Shaping a nanobody against the methyltransferase CheR

The surface this nanobody covers on CheR, a chemotaxis protein methyltransferase from Sandaracinus amylolyticus, is an exposed strand flanked by helices. One helix carries several glutamates, while the other is rich in alanine. All structures and binding effects described here are inferred by computation, and none has been observed in an experiment.

The target sequence, which may be one domain of the protein: MTIVVIEDHADSLEMICEVLELRGLVAHGFSSGAAAWAAIAQSAPDVVMTDLRMGTMSGIELAKLVRNEPSLDGVALVALSGDVPELQRHQSDGLFDMLLAKPVDLVELPQRLEALRGRRAARVVDR

The starting nanobody: QVQLQESGGGLVQAGGSLTLSCAVSGLTVSTYTMGWFRQAPGKEREFVAAILANGDTTYYTDSVKGRFTISRDNAKNTVFLQMNSLKPEDTAVYYCAAARRFIETDGGVKLGYAYWGQGTQVTVSS

The two are predicted to dock like this:
């Protein structure tokens, strides 16, 4: 199971990716949305987990690129933010499959992400 | 037991070509991010190229882009670095690496829990 993680703070990015790796997941971390998009577009991951507020490309912009690409319909999208009101604004817009407030519960994170993989893939097949 | 064994290094004139190979046992190259790093005398080890786990996405440091190509043969469990248009500045010990964690930042590419080969010397004469 391949997880793409986008976080512009290097220490946070490394910590999240390390937790996922220790649970046997493949973690691909990026500090920018543009670099992540180039990788996602070439090879669809199972999950993309992105910070909403990033420098040149926001997590919202990245999510829209993913959702506008039919070959990526099976990709689960997870939003991260320390701004709870911002997360709440996206609860019903259909962009994200999961919304996580910072600080992220690193103990439960891998299991929560694994649960998304099965549900998103099933929805794509049913279309 | 994981083992990575580089081969194909040597002496070559500027403008020449070499192909490095990394034969791998104890892990499956398709499910790991595979990379090449190099270390010139008196310098820190630097990223050269990577091919990501579970796909064919590739990354290159700017100084080798367009000249070097990373690839893998999953049936032979082997990773390659095709080096064309070699320059004296490419002189280094080249290392193969494997990891489940790939991180790209402005500071470069980083592999987590990497397994490393022993290295192969590439020397490019003017």
């Amino acid at each position: 199971m391949t997880i793409v993680v986008i976080e512009d703070h290097a220490d946070s990015l490394e910590m999240i990716c390390e937790v996922l790796e220790l649970r046997g997941l493949v973690a691909h971390g990026f500090s920018s949305g543009a670099a992540a998009w180039a990788a996602i577009a070439q090879s669809a991951p199972d999950v993309v987990m992105t910070d909403l507020r990033m420098g040149t490309m926001s997590g919202i912009e990245l999510a829209k690129l993913v959702r506008n690409e039919p070959s990526l319909d099976g990709v689960a999208l997870v939003a991260l933010s320390g701004d709870v009101p911002e997360l709440q604004r996206h609860q019903s817009d259909g962009l994200f499959d999961m919304l996580l407030a910072k600080p992220v519960d690193l103990v439960e994170l891998p299991q929560r992400l694994e649960a998304l993989r099965g549900r998103r893939a099933a929805r794509v097949v049913d279309r | 037991q994981v083992q990575l064994q580089e081969s194909g290094g040597g002496l070559v004139q500027a403008g020449g070509s070499l192909t490095l190979s990394c034969a791998v046992s104890g892990l499956t190259v398709s499910t790991y991010t595979m990379g090449w790093f190099r270390q010139a005398p008196g310098k820190e080890r630097e990223f050269v190229a990577a091919i990501l786990a579970n796909g064919d996405t590739t990354y290159y440091t700017d100084s080798v882009k367009g000249r070097f190509t990373i690839s893998r043969d999953n049936a032979k469990n082997t990773v390659f670095l095709q080096m064309n248009s070699l320059k004296p500045e490419d002189t280094a010990v080249y290392y193969c690496a494997a990891a489940r964690r790939f991180i790209e930042t402005d500071g470069g590419v980083k592999l987590g829990y990497a397994y490393w080969g022993q290295g192969t010397q590439v020397t490019v004469s003017s």

Numbering runs sequentially along each chain and follows no antibody scheme. The binder's CDR3 loop lies along the target strand, where Arg100, Phe102 and Glu104 make backbone hydrogen bonds with the target's Ala27, Gly29 and Ser31. CDR2 reaches the target's His28 and the alanine-rich helix. Each variant is built on and compared with the current lead, initially this starting design, and all substitutions are in the binder.

The substitution p.Glu104Phe replaces a glutamate that rests against the target's Phe30 and pairs with the backbone of Gly29 and Ser31. Predicted binding is essentially unchanged, and the starting design stays. Phenylalanine keeps those contacts. Elsewhere, binder Thr58 gains hydrogen bonds to target Gln42, while binder Asn54 and Phe102 lose theirs to target Thr2 and the strand, so gains and losses may cancel.

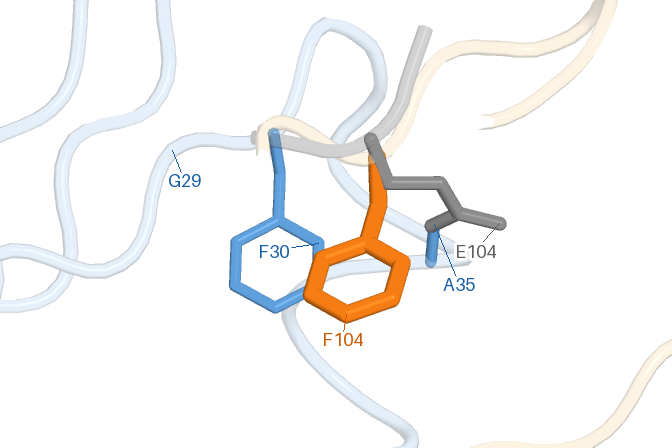
The p.Glu104Phe site, with the old side chain gray, the new one orange, and target Gly29, Phe30 and Ala35 blue. The close-ups each come from a single predicted structure, whose polar contacts are dashed; the text goes by what most predictions agree on, which may be fewer bonds.

In p.Phe102Trp + p.Gly112Leu + p.Tyr113Trp, three CDR3 residues grow. Phe102 pairs with the strand and touches target Phe30, Gly112 grazes target Glu21, and Tyr113 hydrogen-bonds to target Glu18 while leaning on Glu21 and Leu22. Predicted binding is reduced. The variant has no reliably modelled placement; the added bulk may be too much, but no single substitution can be blamed.

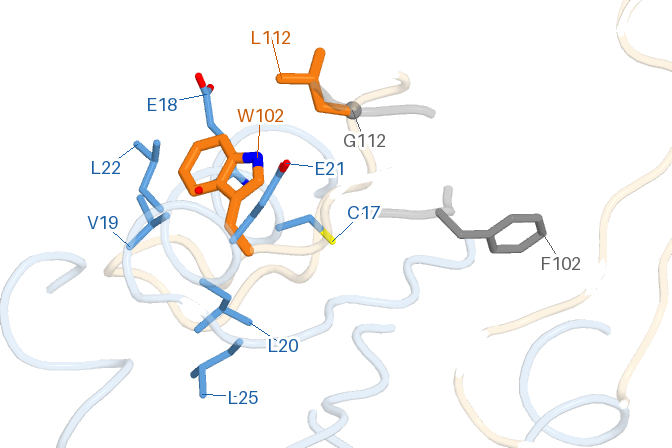
The p.Phe102Trp and p.Gly112Leu sites, overlaid on the earlier pose, with target Cys17 through Leu22 and Leu25.

The variant p.Phe102Arg + p.Glu104Pro + p.Gly112Ser changes both strand-pairing residues that touch target Phe30, along with the glycine near target Glu21. Predicted binding is weaker, and the binder's position is uncertain. Proline lacks a backbone amide hydrogen and could disrupt the pairing, though its effect is not isolated here.

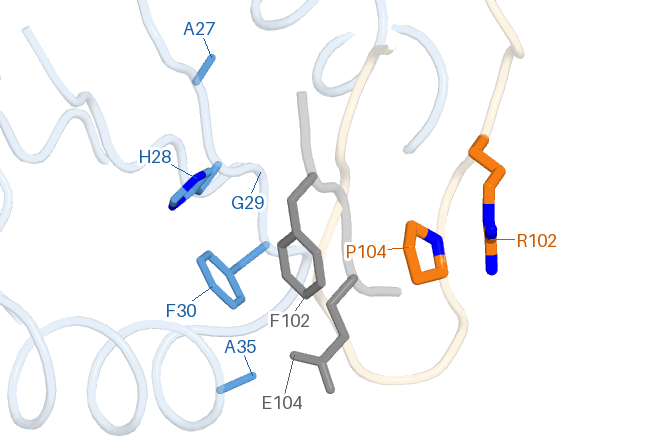
The p.Glu104Pro and p.Phe102Arg sites beside target Ala27 through Phe30 and Ala35.

With p.Tyr113Lys, the binder gives up the ring that contacts target Glu18, Glu21 and Leu22. Predicted binding is improved, and this variant becomes the current lead. Lysine only brushes Glu21, so direct contacts do not explain the gain. A positive charge near the acidic helix may help, as may simply removing the ring.

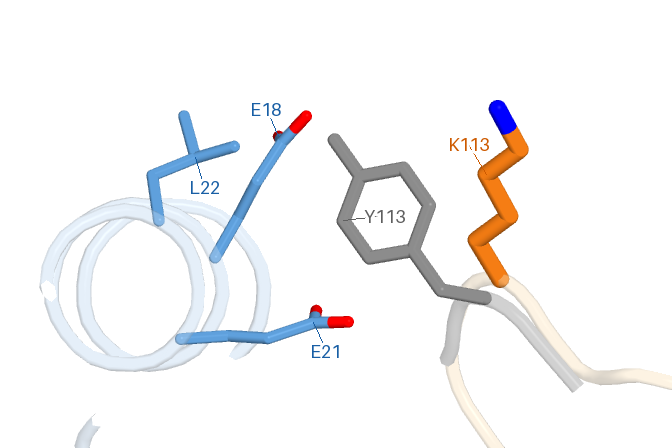
The p.Tyr113Lys site with target Glu18, Glu21 and Leu22.

Next, p.Ile103Phe alters the CDR3 residue nestled against target Leu13, Glu14 and Cys17. Predicted binding is much weaker, and no dependable arrangement of the complex emerges. This spot on the helix probably accommodates a compact, branched side chain more readily than a long, rigid one.

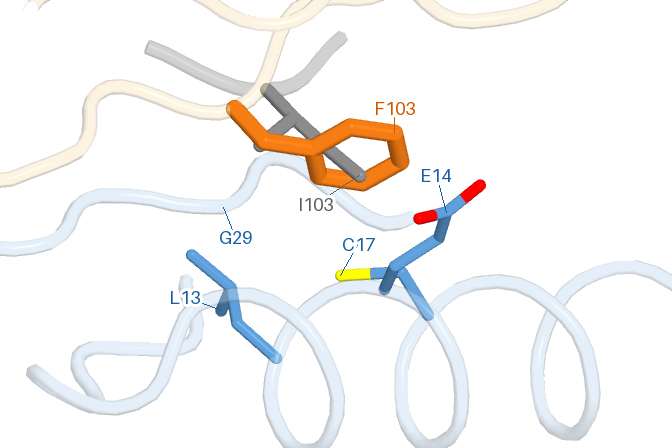
The p.Ile103Phe site among target Leu13, Glu14, Cys17 and Gly29.

In CDR2, p.Leu52Tyr replaces the leucine lying against target His28. This greatly reduces predicted binding and leaves the binder's placement unresolved. Tyrosine is larger and more polar, and may not fit the space that leucine fills.

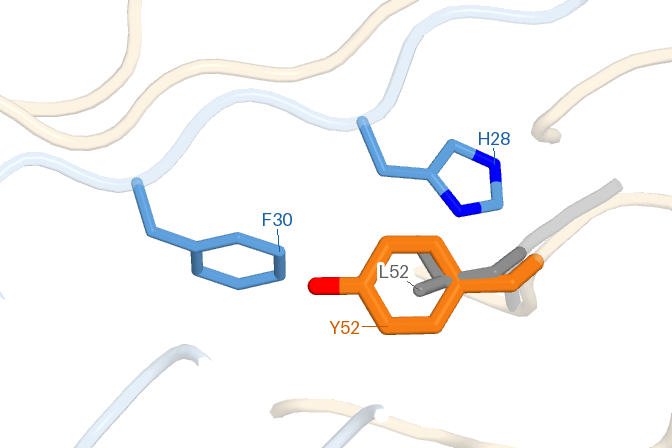
The p.Leu52Tyr site, overlaid on the earlier pose, with target His28 and Phe30.

The variant p.Asn54Leu + p.Thr105Tyr + p.Lys110Arg spans both loops. Asn54 hydrogen-bonds to target Thr2, Thr105 touches target Ser31, and Lys110 forms a salt bridge with target Glu14. Predicted binding is reduced. Leu54 now meets target Ala39, Ser43 and Pro45, Tyr105 adds target Ala10, Arg110 keeps the bridge, and binder Asp106 gains a backbone hydrogen bond to Ser31. Losing the Thr2 bond might matter, but these otherwise richer contacts do not explain the decline.

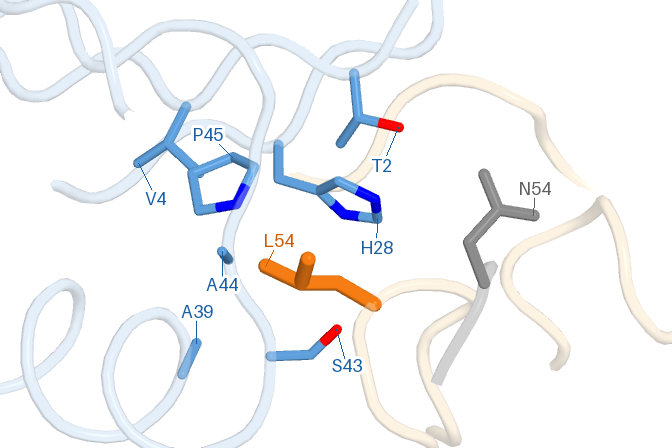
The p.Asn54Leu site, with the old binder overlaid on the new pose, near target Thr2, Ala39, Ser43 and Pro45.

The substitution p.Phe102Met exchanges the ring touching target Phe30 for a flexible, hydrophobic chain. Predicted binding is much stronger, making this the current lead. Met102 keeps the backbone bonds to target Ala27 and Gly29 and settles against His28. Binder Thr57 gains a hydrogen bond to target Gln42, Arg100 gains one to the backbone of target Gly24, and Ile103 trades target Cys17 for Gly29. Methionine may follow the strand's contours more easily, letting its neighbors adjust.

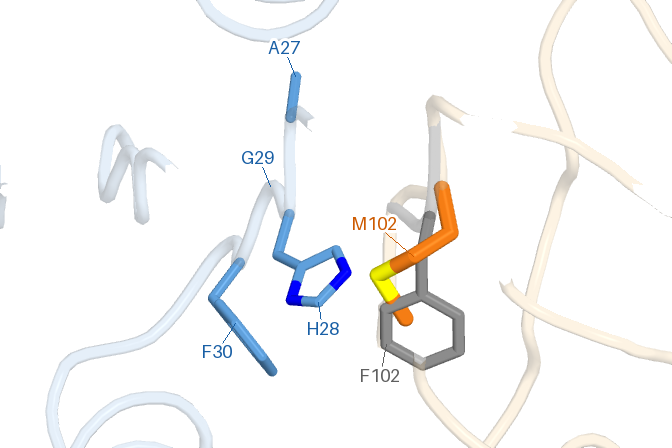
The p.Phe102Met site along target Ala27, His28, Gly29 and Phe30.

Nearby, p.Arg100Trp replaces the arginine that bonds to the backbone of target Gly24 and Ala27. Predicted binding is sharply reduced. Tryptophan retains the Ala27 pairing and lies against Glu21 and Gly24, but loses the Gly24 hydrogen bond. It also removes a positive charge beside the acidic helix, a plausible cost.

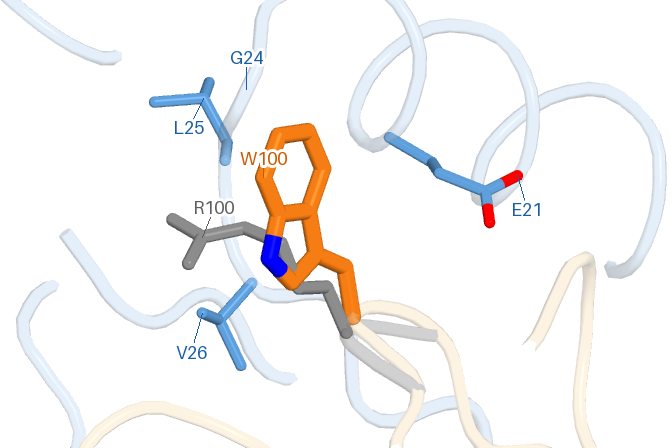
The p.Arg100Trp site with target Glu21, Gly24, Leu25 and Val26.

The variant p.Thr57His + p.Tyr59Leu + p.Glu104Asp works on the other side of the strand. In CDR2, Thr57 touches target Ala39 and bonds to Gln42, while Tyr59 skims target Phe30 and Ala39. Glu104 pairs with the target backbone beside Phe30. Predicted binding is improved, and all three substitutions enter the current lead.

His57 keeps the hydrogen bond and spreads across target Ala38, Ala39 and Gln42. Leu59 makes no lasting contact, and Asp104 preserves the glutamate's interactions. Binder Ile103 returns from target Gly29 to Cys17, while Asn54 and Arg100 lose bonds to target Ser43 and Gly24, respectively. Histidine's broader cover of the small alanines could help, but the credit belongs to the group.

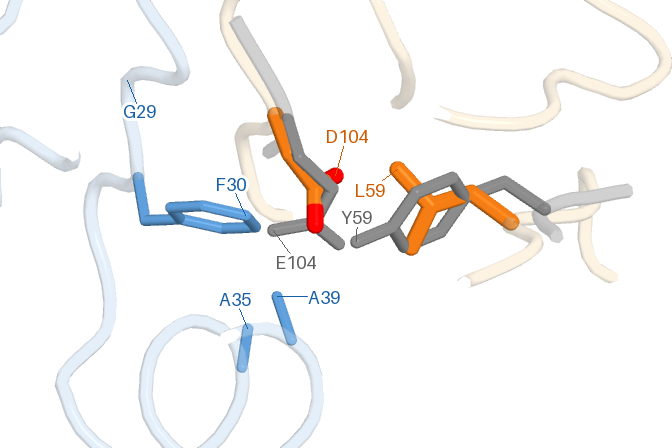
The p.Glu104Asp and p.Tyr59Leu sites with target Gly29, Phe30, Ala35 and Ala39.

In p.Gly55Ala + p.Asp56Leu + p.Arg101Lys, the two CDR2 positions sit by target Ser43, which Gly55 grazes and Asp56 engages through a backbone hydrogen bond. In CDR3, Arg101 lies against target Cys17, Glu18, Glu21 and Ala27, with a salt bridge to Glu21. The combination gives stronger predicted binding and is carried forward.

The Ser43 contacts persist, and Lys101 now bridges both target Glu14 and Glu21. Binder Ala53 gains contact with target Val26, while Lys110 loses its Glu14 bridge and His57 its packing against Gln42. Lysine's placement between the glutamates may contribute, as may removing a negative charge from a binder facing an acidic target.

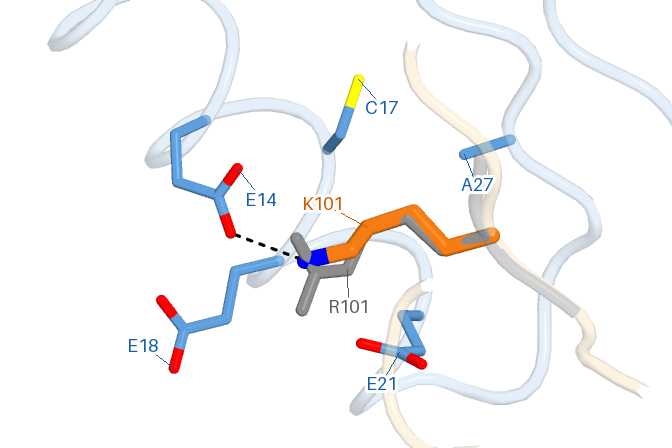
The p.Arg101Lys site among target Glu14, Cys17, Glu18, Glu21 and Ala27.

The substitution p.Lys113Asn revisits a residue that now makes a backbone hydrogen bond to target Glu21. Predicted binding is about the same, so lysine stays. Asparagine keeps the bond and also rests against Glu21. Positive charge therefore seems dispensable here, suggesting that the earlier gain owes more to removing tyrosine.

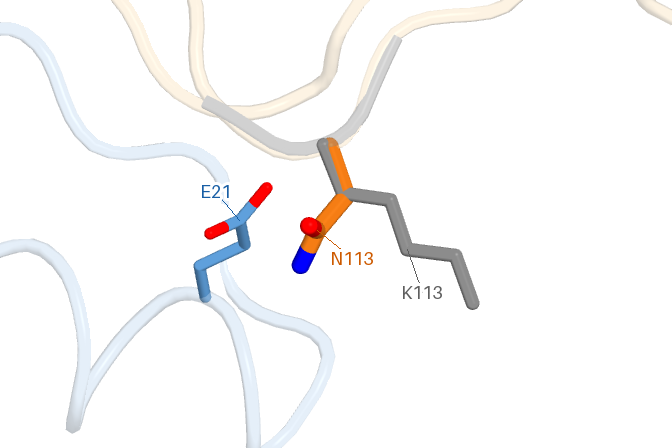
The p.Lys113Asn site beside target Glu21.

With p.Leu56Thr, a small polar residue replaces the leucine whose backbone bonds to target Ser43. Predicted binding is effectively unchanged, and the current lead keeps leucine. The bond survives, as expected for an interaction that does not use the side chain at position 56.

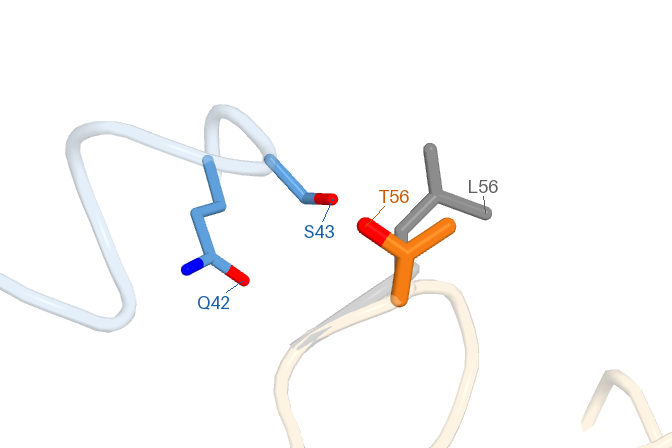
The p.Leu56Thr site with target Gln42 and Ser43.

The variant p.Leu52Pro returns to the leucine against target His28. Predicted binding is far weaker. Proline still touches His28, but binder His57 loses its hydrogen bond to target Gln42. Proline's constrained backbone may distort CDR2; together with the tyrosine result, this suggests that leucine offers both a suitable size and a suitable loop shape.

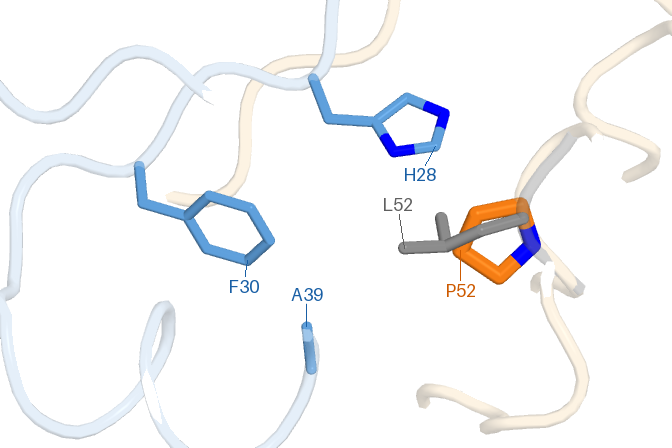
The p.Leu52Pro site with target His28, Phe30 and Ala39.

In p.Asp104Phe, a ring replaces the aspartate that pairs with target Gly29 and Ser31 and touches Phe30. Predicted binding is greatly reduced. Those local contacts remain, but Ala53 loses target Val26, Met102 loses target His28, and the salt bridge to target Glu14 passes from Lys101 to Lys110. Ile103 regains target Gly29. Since phenylalanine here is neutral in the starting design, its cost probably depends on the arrangement built up since.

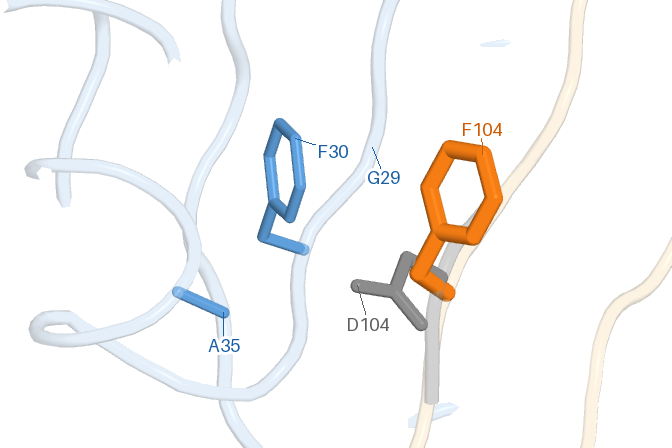
The p.Asp104Phe site with target Gly29, Phe30 and Ala35.

The variant p.Leu52Trp + p.Leu56Ser + p.Ile103Phe changes the residues that meet, respectively, target His28, Ser43 and the patch of Leu13, Glu14 and Cys17. Predicted binding is much weaker, with no trustworthy model of the complex. The large rings are the likely cause, given the single aromatic substitutions at positions 52 and 103, though this variant cannot separate the three effects.

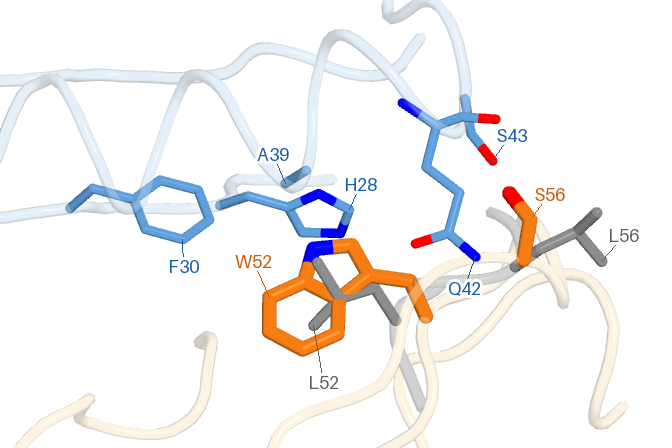
The p.Leu52Trp and p.Leu56Ser sites, overlaid on the earlier pose, with target His28, Phe30, Ala39, Gln42 and Ser43.

The best design overall carries p.Gly55Ala + p.Asp56Leu + p.Thr57His + p.Tyr59Leu + p.Arg101Lys + p.Phe102Met + p.Glu104Asp + p.Tyr113Lys. Its predicted binding is much stronger than the starting design's, and its interface is modelled with confidence.

Its sequence: QVQLQESGGGLVQAGGSLTLSCAVSGLTVSTYTMGWFRQAPGKEREFVAAILANALHTLYTDSVKGRFTISRDNAKNTVFLQMNSLKPEDTAVYYCAAARKMIDTDGGVKLGKAYWGQGTQVTVSS

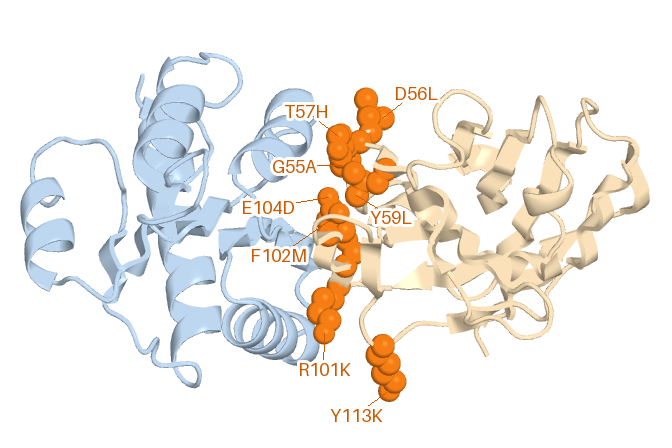
The whole final complex, with the target pale blue, the binder pale orange, and side chains that differ from the start as orange spheres.

The predictions favor a binder whose positions 100, 102 and 104 pair with the backbone of target Ala27, Gly29 and Ser31. Along that stretch they favor arginine at 100, flexible methionine at 102 against target His28 and Phe30, and compact isoleucine at 103 against the acidic helix. Lysine at 101, bridging target Glu14 and Glu21, and aspartate at 104 also fit, though each arrives with other substitutions. In CDR2, they favor leucine at 52 against target His28 and, again as part of a group, histidine at 57 covering target Ala38 and Ala39 and bonding to Gln42.

Binder positions 56 and 113 bond through their backbones and allow some choice, although tyrosine at 113 is disfavored. The predictions argue against aromatic rings at 52 and 103, proline at 52, tryptophan at 100, and phenylalanine at 104 in the final design.